# Designing a minibinder for a Mesorhizobium DUF6894 protein

A surface that mixes oily and acidic side chains poses an awkward problem. Covering its leucines and isoleucines means shutting out water, yet the neighboring aspartates and glutamates are costly to dry out unless they receive polar partners. This site on a DUF6894 family protein from Mesorhizobium presented such a mixture to a 93-residue helical minibinder.

The target sequence: MAHGTTSSPPNLGLESLTDSRNNMPRYFLDLYNGDGLTVDREGQVFDTRERLRREAIRILPDIVRDEILEGDRTAITVKVRDENGRQVFEASLVVSSGWCD

The starting binder: MDKELLRKVLRIARKAIKLLAKKFKVPSDALYLAYMIAKQEVKKMKEPTEEEMIEEFKRLMAEALVRLLKERGEYTPEEIERIVDEAVREARQ

Here is the predicted structure of the unmutated complex.
Amino acid sequence: MAHGTTSSPPNLGLESLTDSRNNMPRYFLDLYNGDGLTVDREGQVFDTRERLRREAIRILPDIVRDEILEGDRTAITVKVRDENGRQVFEASLVVSSGWCD
Amino acid sequence: MDKELLRKVLRIARKAIKLLAKKFKVPSDALYLAYMIAKQEVKKMKEPTEEEMIEEFKRLMAEALVRLLKERGEYTPEEIERIVDEAVREARQ
Repeated sequence: MAHGTTSSPPNLGLESLTDSRNNMPRYFLDLYNGDGLTVDREGQVFDTRERLRREAIRILPDIVRDEILEGDRTAITVKVRDENGRQVFEASLVVSSGWCD
Repeated sequence: MDKELLRKVLRIARKAIKLLAKKFKVPSDALYLAYMIAKQEVKKMKEPTEEEMIEEFKRLMAEALVRLLKERGEYTPEEIERIVDEAVREARQ
């Protein structure tokens, strides 16, 4: 059964600066950890870019805290995409080590 | 919100993630995405008890594991929920 098609104009540029919950942007946080990539398919809504930045940064030490560090370098990166697939934020946590001889 | 209580719950959640990633042989990073969502949801709660926060983490972890393990067919959602509950109980000790 064909679902009725509703075609609305794009909802761009006309929303109030105080408009909030119905139009809060969704972001996708992909995690790069060594050779592995974990793609965020579900995404998360954040009410401000400041909150997005803070939470994206804070996940990195949470992950590293519980990992067994092997070798001389560990690097974890979060790359944040908006709904258009454009990367809008990136953060990395890097641990490098070596004996000093 | 009680910051010390939240910190305790988050520590329990991270311990459980380690146990669950090992048990189900999934990358722990995927469970940390669910953890991030759960942390935000718990912060929205009005004066939650430790148990209410733990239940929210368990719910979201189980949902994430159901999605991650869907194509393997090794576990039912009910089995996943039980294993999540066990991992959290272990993490609380």

All structures and outcomes here were computed, and none was checked by experiment.

In the starting model, the binder's second helix lay across a helix and strands of the target, with flanking contacts from its first and third helices. Each step edited the baseline, meaning the best design up to that point.

## 1. A30S + R67A

Given A30S + R67A, the binder was predicted to bind much worse. Its R67, on the third helix, had formed a salt bridge with target E42, while A30, on the second, only grazed target T38. Alanine cannot make that bridge, a plausible cost, but the variant had no reliable pose and the serine may also have mattered. The baseline stayed.

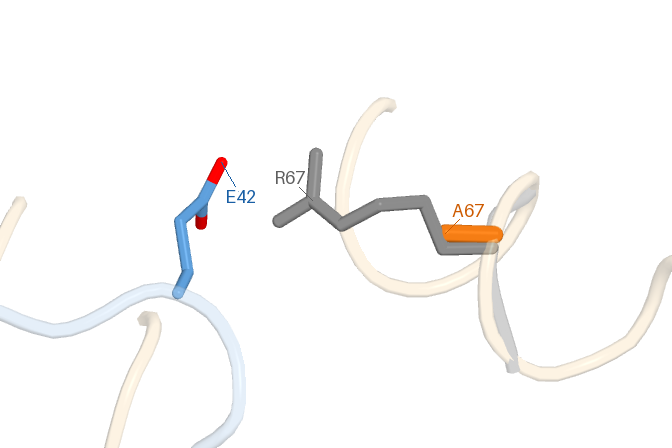
R67A laid onto the baseline pose near target E42, with the old side chain gray, the new one orange and target residues blue. In every panel, a dashed line is a polar contact in that particular model; a bond that most other predictions lack is treated as absent in the text.

## 2. L33K + Y35K

The change was L33K + Y35K, and the predicted hold on the target was far looser. On the second helix, L33 had rested against target L29, L31 and D40. Binder Y35 had covered target I59 and hydrogen-bonded to target D62. Lysines might seem suited to those aspartates, but they probably brought charge too close to the hydrocarbon alongside. No convincing complex emerged, and the pair was dropped.

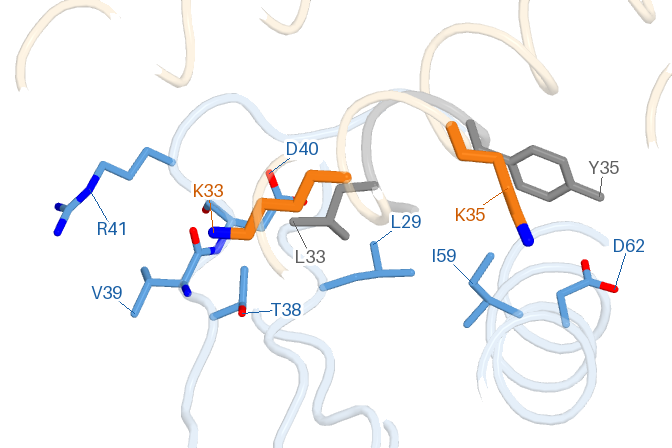
L33K + Y35K overlaid on the baseline pose, near target L29, D40, I59 and D62.

## 3. Y32H

With Y32H swapped in, the binder ended up much weaker in the prediction. Its Y32, on the second helix, had lain against target I59 and I63 and hydrogen-bonded to target D66. Histidine keeps a ring but is smaller and more polar, so it was probably a poor cover for the isoleucines. Its placement was uncertain, and tyrosine stayed.

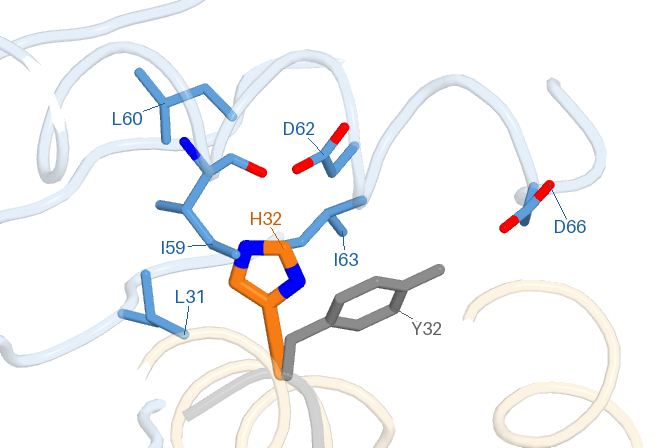
Y32H on the baseline pose, near target I59, I63 and D66.

## 4. Y32K + Q40E

Modeling suggested that, upon Y32K + Q40E, the binder lost much of its affinity. Lysine put a charge where tyrosine had met the target's isoleucines. Farther along the helix, binder Q40 had hydrogen-bonded to target Q44 and touched target F46, and glutamate added negative charge facing an already acidic surface. Either could explain the lack of a dependable pose. Neither was kept.

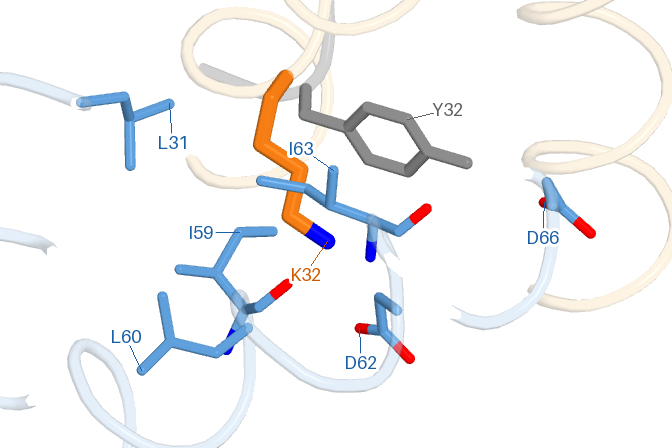
Y32K superimposed on the baseline pose, near target I59, I63 and D66.

## 5. S28R + E63K

The S28R + E63K variant's engagement with the target likely intensified. Neither original residue had made a steady contact. Now binder R28, at the start of the second helix, formed a salt bridge with target E67 and a hydrogen bond to the backbone of target D66. Binder K63, on the third helix, paired with target E42.

Both edits put long, positive side chains within reach of acids at the rim, where charges can stay partly hydrated. Their separate contributions were unknown, and together they entered the baseline.

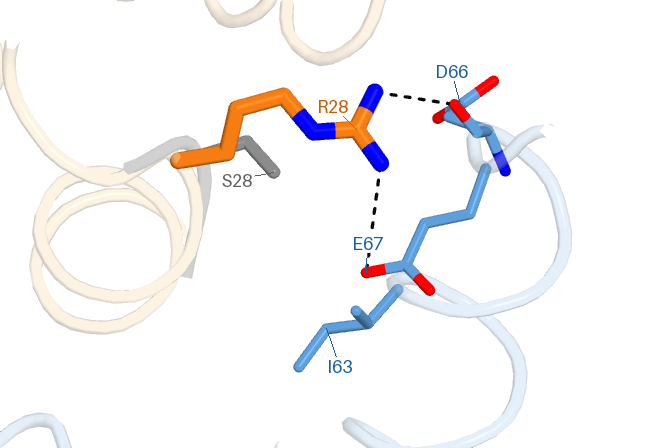
S28R with target I63, D66 and E67.

## 6. D29V + R67K

Given D29V + R67K, the binder was expected to bind far worse. Its D29, on the second helix, had sat against target L31 and T38 and hydrogen-bonded to target N33, a bond valine's side chain cannot make. Lysine preserved the charge of binder R67, though with less reach toward target E42. No trustworthy pose was available to separate these effects, and the baseline stood.

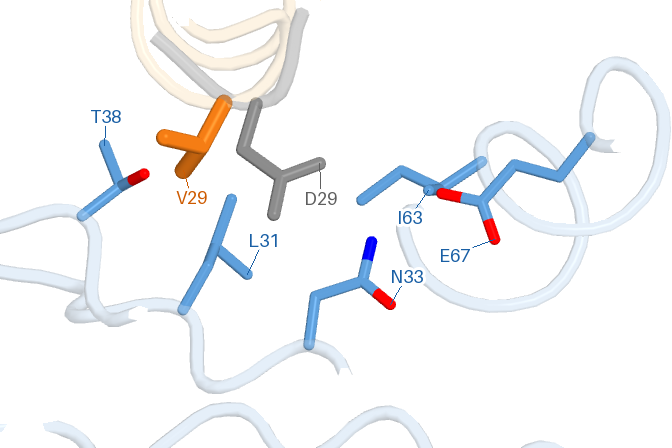
D29V laid onto the baseline pose, near target L31, N33, T38 and E67.

## 7. M36K

The edit was M36K, and the modeled grip was much looser. Binder M36, midway along the second helix, had nestled among target L29, Q44, E55 and I59. Lysine is similarly long and flexible, but any attraction to E55 was presumably outweighed by the cost of placing charge between the leucine and isoleucine. The variant found no clear docking position and was discarded.

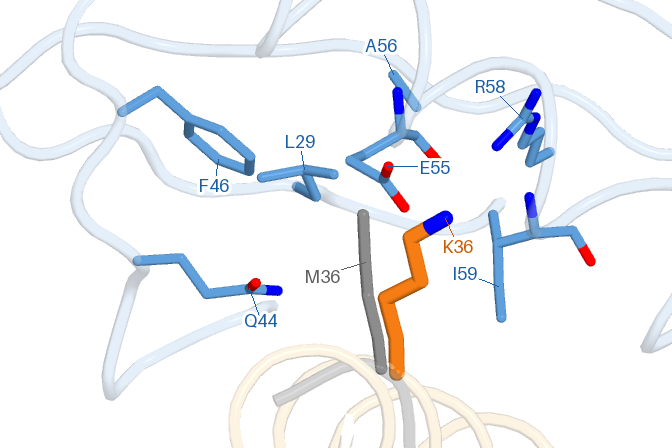
M36K overlaid on the baseline pose, near target L29, Q44, E55 and I59.

## 8. R14I + Y32S

Swapping in R14I + Y32S left a far weaker predicted binder. Its R14 had reached from the first helix to lie along target D62, R65 and D66, forming a salt bridge with the last. Isoleucine gave up that charge, while serine removed most of the bulk that binder Y32 had set against target I63. Both were plausible losses, though the pose was too uncertain to tell. The baseline remained.

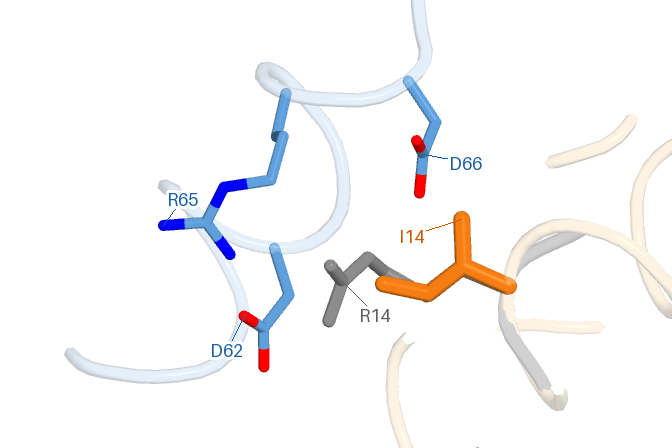
R14I on the baseline pose, near target D62, R65 and D66.

## 9. R28I + I37T

Modeling suggested that, with R28I + I37T, the binder lost affinity. Binder I28 only brushed target E67, without arginine's salt bridge or backbone hydrogen bond. On the same helix, T37 skimmed target G43 and Q44, where isoleucine had rested against Q44.

Other contacts shifted too. Binder K39 traded target D62 for E55, and binder Y32 gained a hydrogen bond to the D62 backbone, while binder R14 and Y35 lost some packing. The shorter side chains seemed to leave both ends of the helix less well supported, and neither was retained.

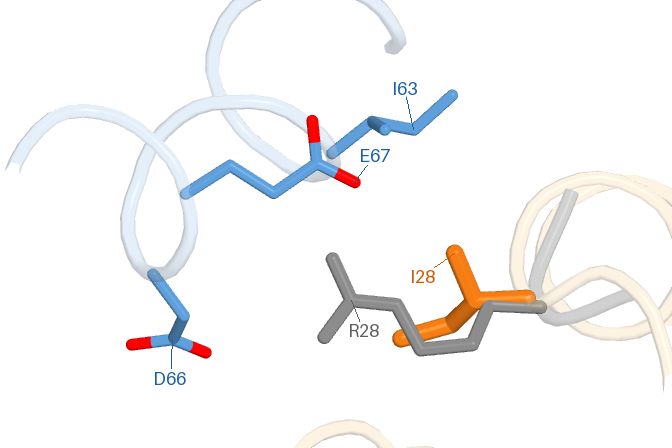
R28I with target I63, D66 and E67.

## 10. M36E

With M36E, engagement likely faded sharply. Glutamate put a negative charge into the spot between target L29 and I59, close to the like-charged target E55, and no credible pose resulted. Since charges of both signs had fared badly, this binder position appeared to need a neutral, oily side chain. Methionine stayed.

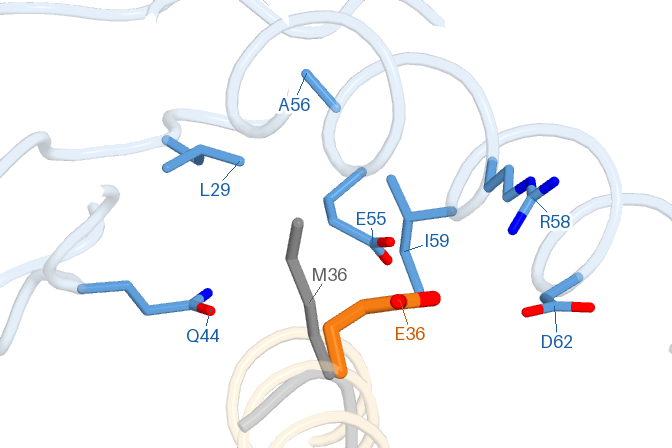
M36E superimposed on the baseline pose, near target L29, E55 and I59.

## 11. A30G + R67L

Given A30G + R67L, the binder would likely bind much worse. Leucine could not replace the salt bridge to target E42, and glycine, replacing an alanine at the fringe of target T38, may have loosened the second helix. The complex was uncertain and the edits were dropped. Every replacement of binder R67 had fared badly, but always alongside another edit.

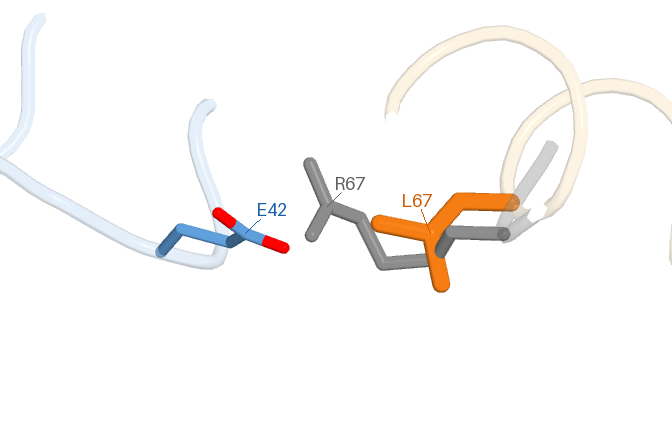
R67L with target E42.

## 12. R14F

The change was R14F, and the computed hold was far looser. Phenylalanine offered bulk beside target D62, R65 and D66, but no charge to pair with D66, and its pose was unreliable. This lone edit suggested that binder R14 was worth its proximity to the positive target R65. Arginine remained.

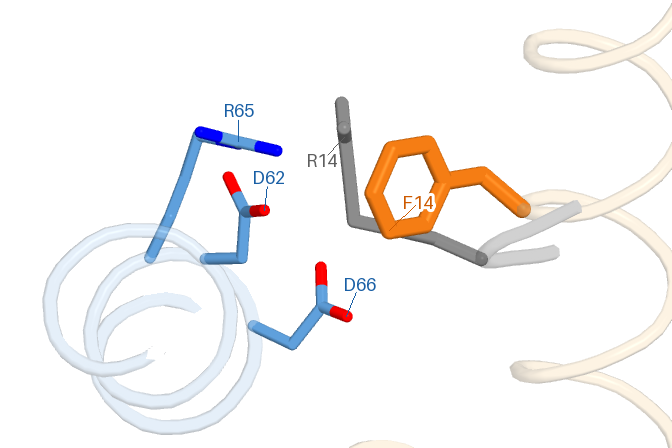
R14F with target D62, R65 and D66.

## 13. D29T

With D29T swapped in, the binder came out much weaker in the model. Threonine removed a negative charge near target E67 and could still hydrogen-bond, yet no secure pose appeared. Perhaps its branched side chain could not meet target N33 as aspartate had, or suited the binder's helix less well. The baseline kept D29.

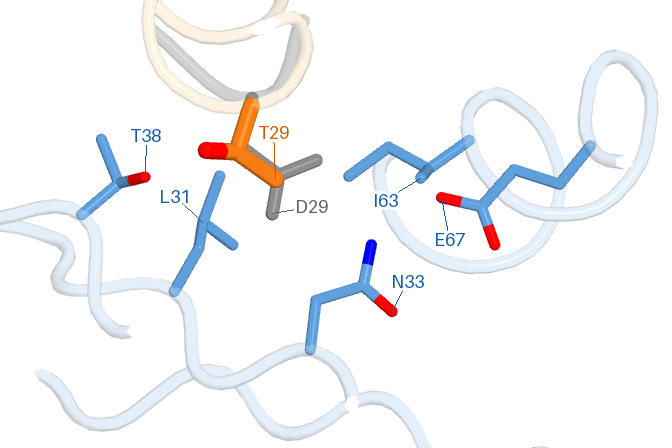
D29T laid onto the baseline pose, near target L31, N33, T38 and E67.

## 14. Y32M

Modeling suggested that, upon Y32M, the binder gained affinity. Methionine lay against target D62 and I63, as tyrosine had, but gave up the hydrogen bond to target D66. Binder R28 picked up a hydrogen bond to the target's I63 backbone, while binder Y35 lost its bond to target D62 and binder D29 packed less against target N33.

Set beside histidine, lysine and serine, the result suggested that nonpolar bulk mattered more here than hydrogen bonding, and flexible methionine may have fitted more easily than a ring. M32 joined the baseline.

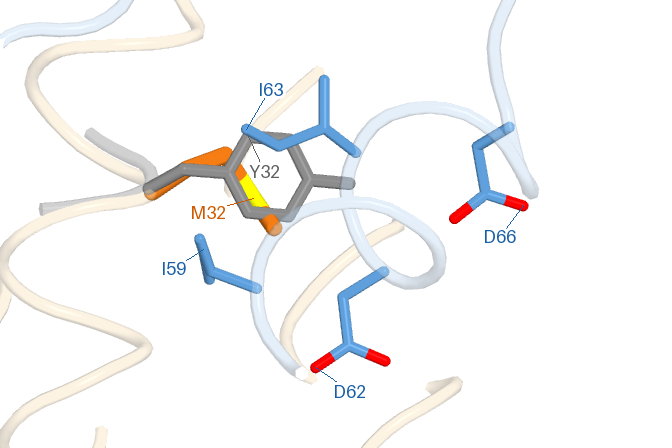
Y32M with target I59, D62, I63 and D66.

## 15. D29I + K43L

The D29I + K43L variant's engagement likely dropped steeply. Isoleucine could not supply binder D29's hydrogen bond to target N33. Leucine, at the far end of the second helix, removed a positive charge near target R58, but any benefit was hidden in a variant with no dependable pose. Both edits were set aside.

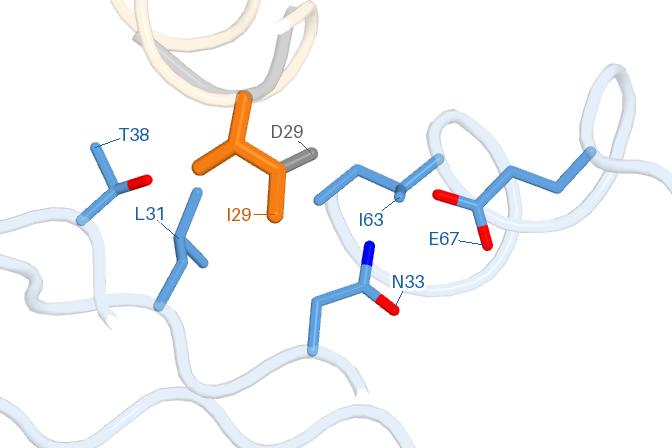
D29I overlaid on the baseline pose, near target L31, N33, T38 and E67.

## 16. P27F + I37V

Given P27F + I37V, the binder was predicted to bind far worse. Its P27, in the loop before the second helix, had just grazed target T38, and its I37 had leaned on target Q44. Such modest contacts did not explain the result, although proline may have helped shape the loop. The pose was uncertain, and the baseline was unchanged.

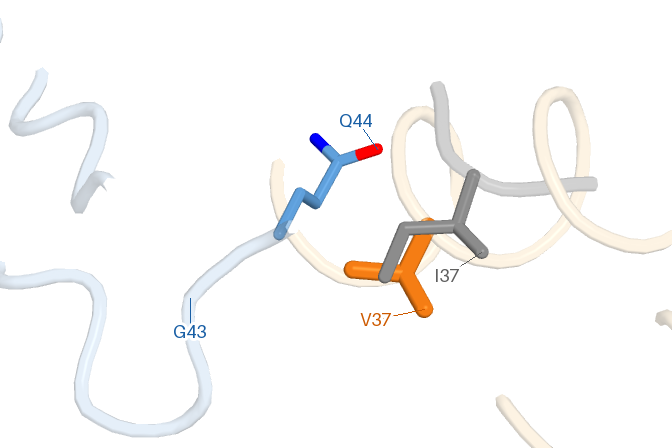
I37V with target G43 and Q44.

## 17. R14N + D29K

The change was R14N + D29K, and the expected hold was much looser. Short, neutral asparagine could not form a salt bridge with target D66. Lysine offered a complementary charge to target E67, but replaced the aspartate that had bonded to target N33. Both binder positions had already proved sensitive alone, and this pair, lacking a clear pose, was dropped.

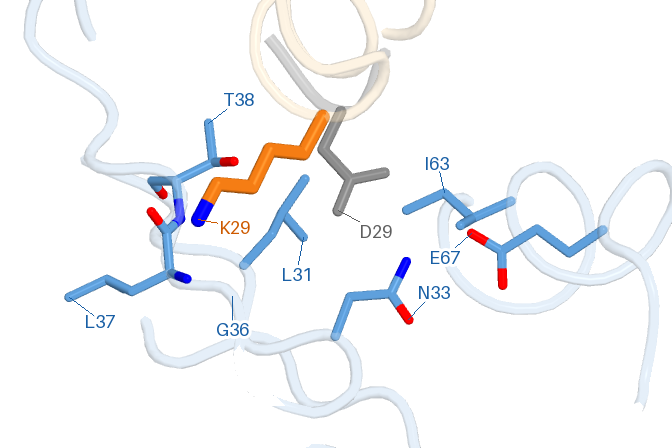
D29K on the baseline pose, near target L31, N33, T38 and E67.

## 18. R28E + K63Q

Swapping in R28E + K63Q gave a far weaker binder in the prediction. Glutamate now faced target E67 with a like charge, and glutamine neutralized a partner of target E42. Repulsion was a plausible cause, but without a reliable pose or separate variants it remained a guess. The baseline held.

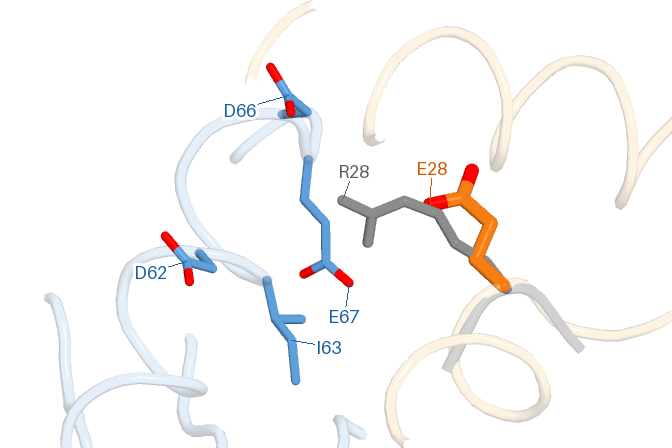
R28E superimposed on the baseline pose, near target I63, D66 and E67.

## 19. A38G + K63H

Modeling suggested that, with A38G + K63H, the binder gained affinity. Its H63 hydrogen-bonded to target E42 in place of lysine's salt bridge, so a full charge seemed unnecessary there. Binder position 38, on the second helix, made no steady target contact as either alanine or glycine. The contacts did not explain the gain or show which edit produced it. Both were carried forward.

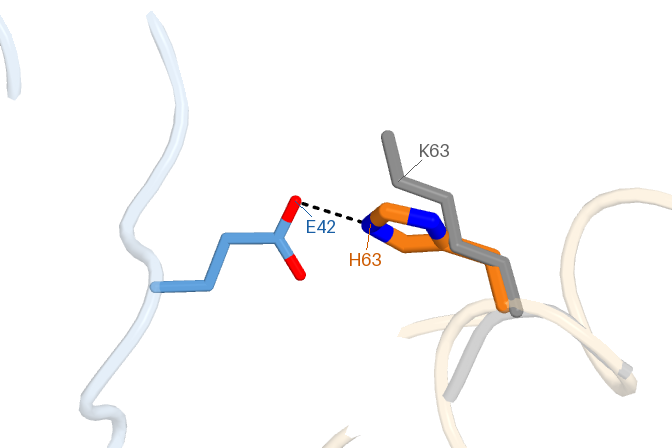
K63H with target E42.

## The best design

The step 19 design was the best overall. It carried S28R + Y32M + A38G + E63H relative to the start and was predicted to bind far better, with a confidently modeled interface.

Its sequence: MDKELLRKVLRIARKAIKLLAKKFKVPRDALMLAYMIGKQEVKKMKEPTEEEMIEEFKRLMAHALVRLLKERGEYTPEEIERIVDEAVREARQ

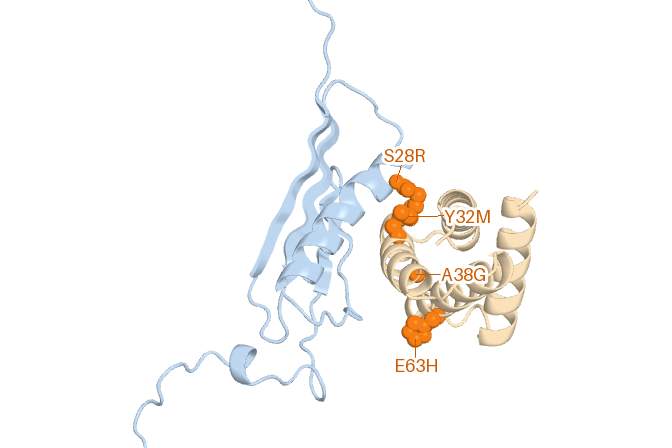
The final complex, with the target pale blue, the binder pale orange and side chains that differ from the start shown as orange spheres.

## What this target wants

The predictions favored an oily center on the binder's second helix: M32 against target I59 and I63, M36 against target L29 and I59, and L33 against target L31. Charged or small polar replacements fared badly, with the clearest evidence at binder positions 32 and 36.

Around that center, they favored partners for the target's acids: binder R14 for D66, binder R28 for E67, and binder R67 with H63 for E42. Of these, only R14 was tested alone. Binder K39 also paired with target D62, and binder Q40 hydrogen-bonded to target Q44 and R51.

Positive charge was not a universal answer, since binder position 29 did best as an aspartate bonded to target N33, despite the nearby target E67. The predictions favored keeping that aspartate, keeping charge out of the oily center, and avoiding nonpolar or acidic replacements for the arginines at the rim.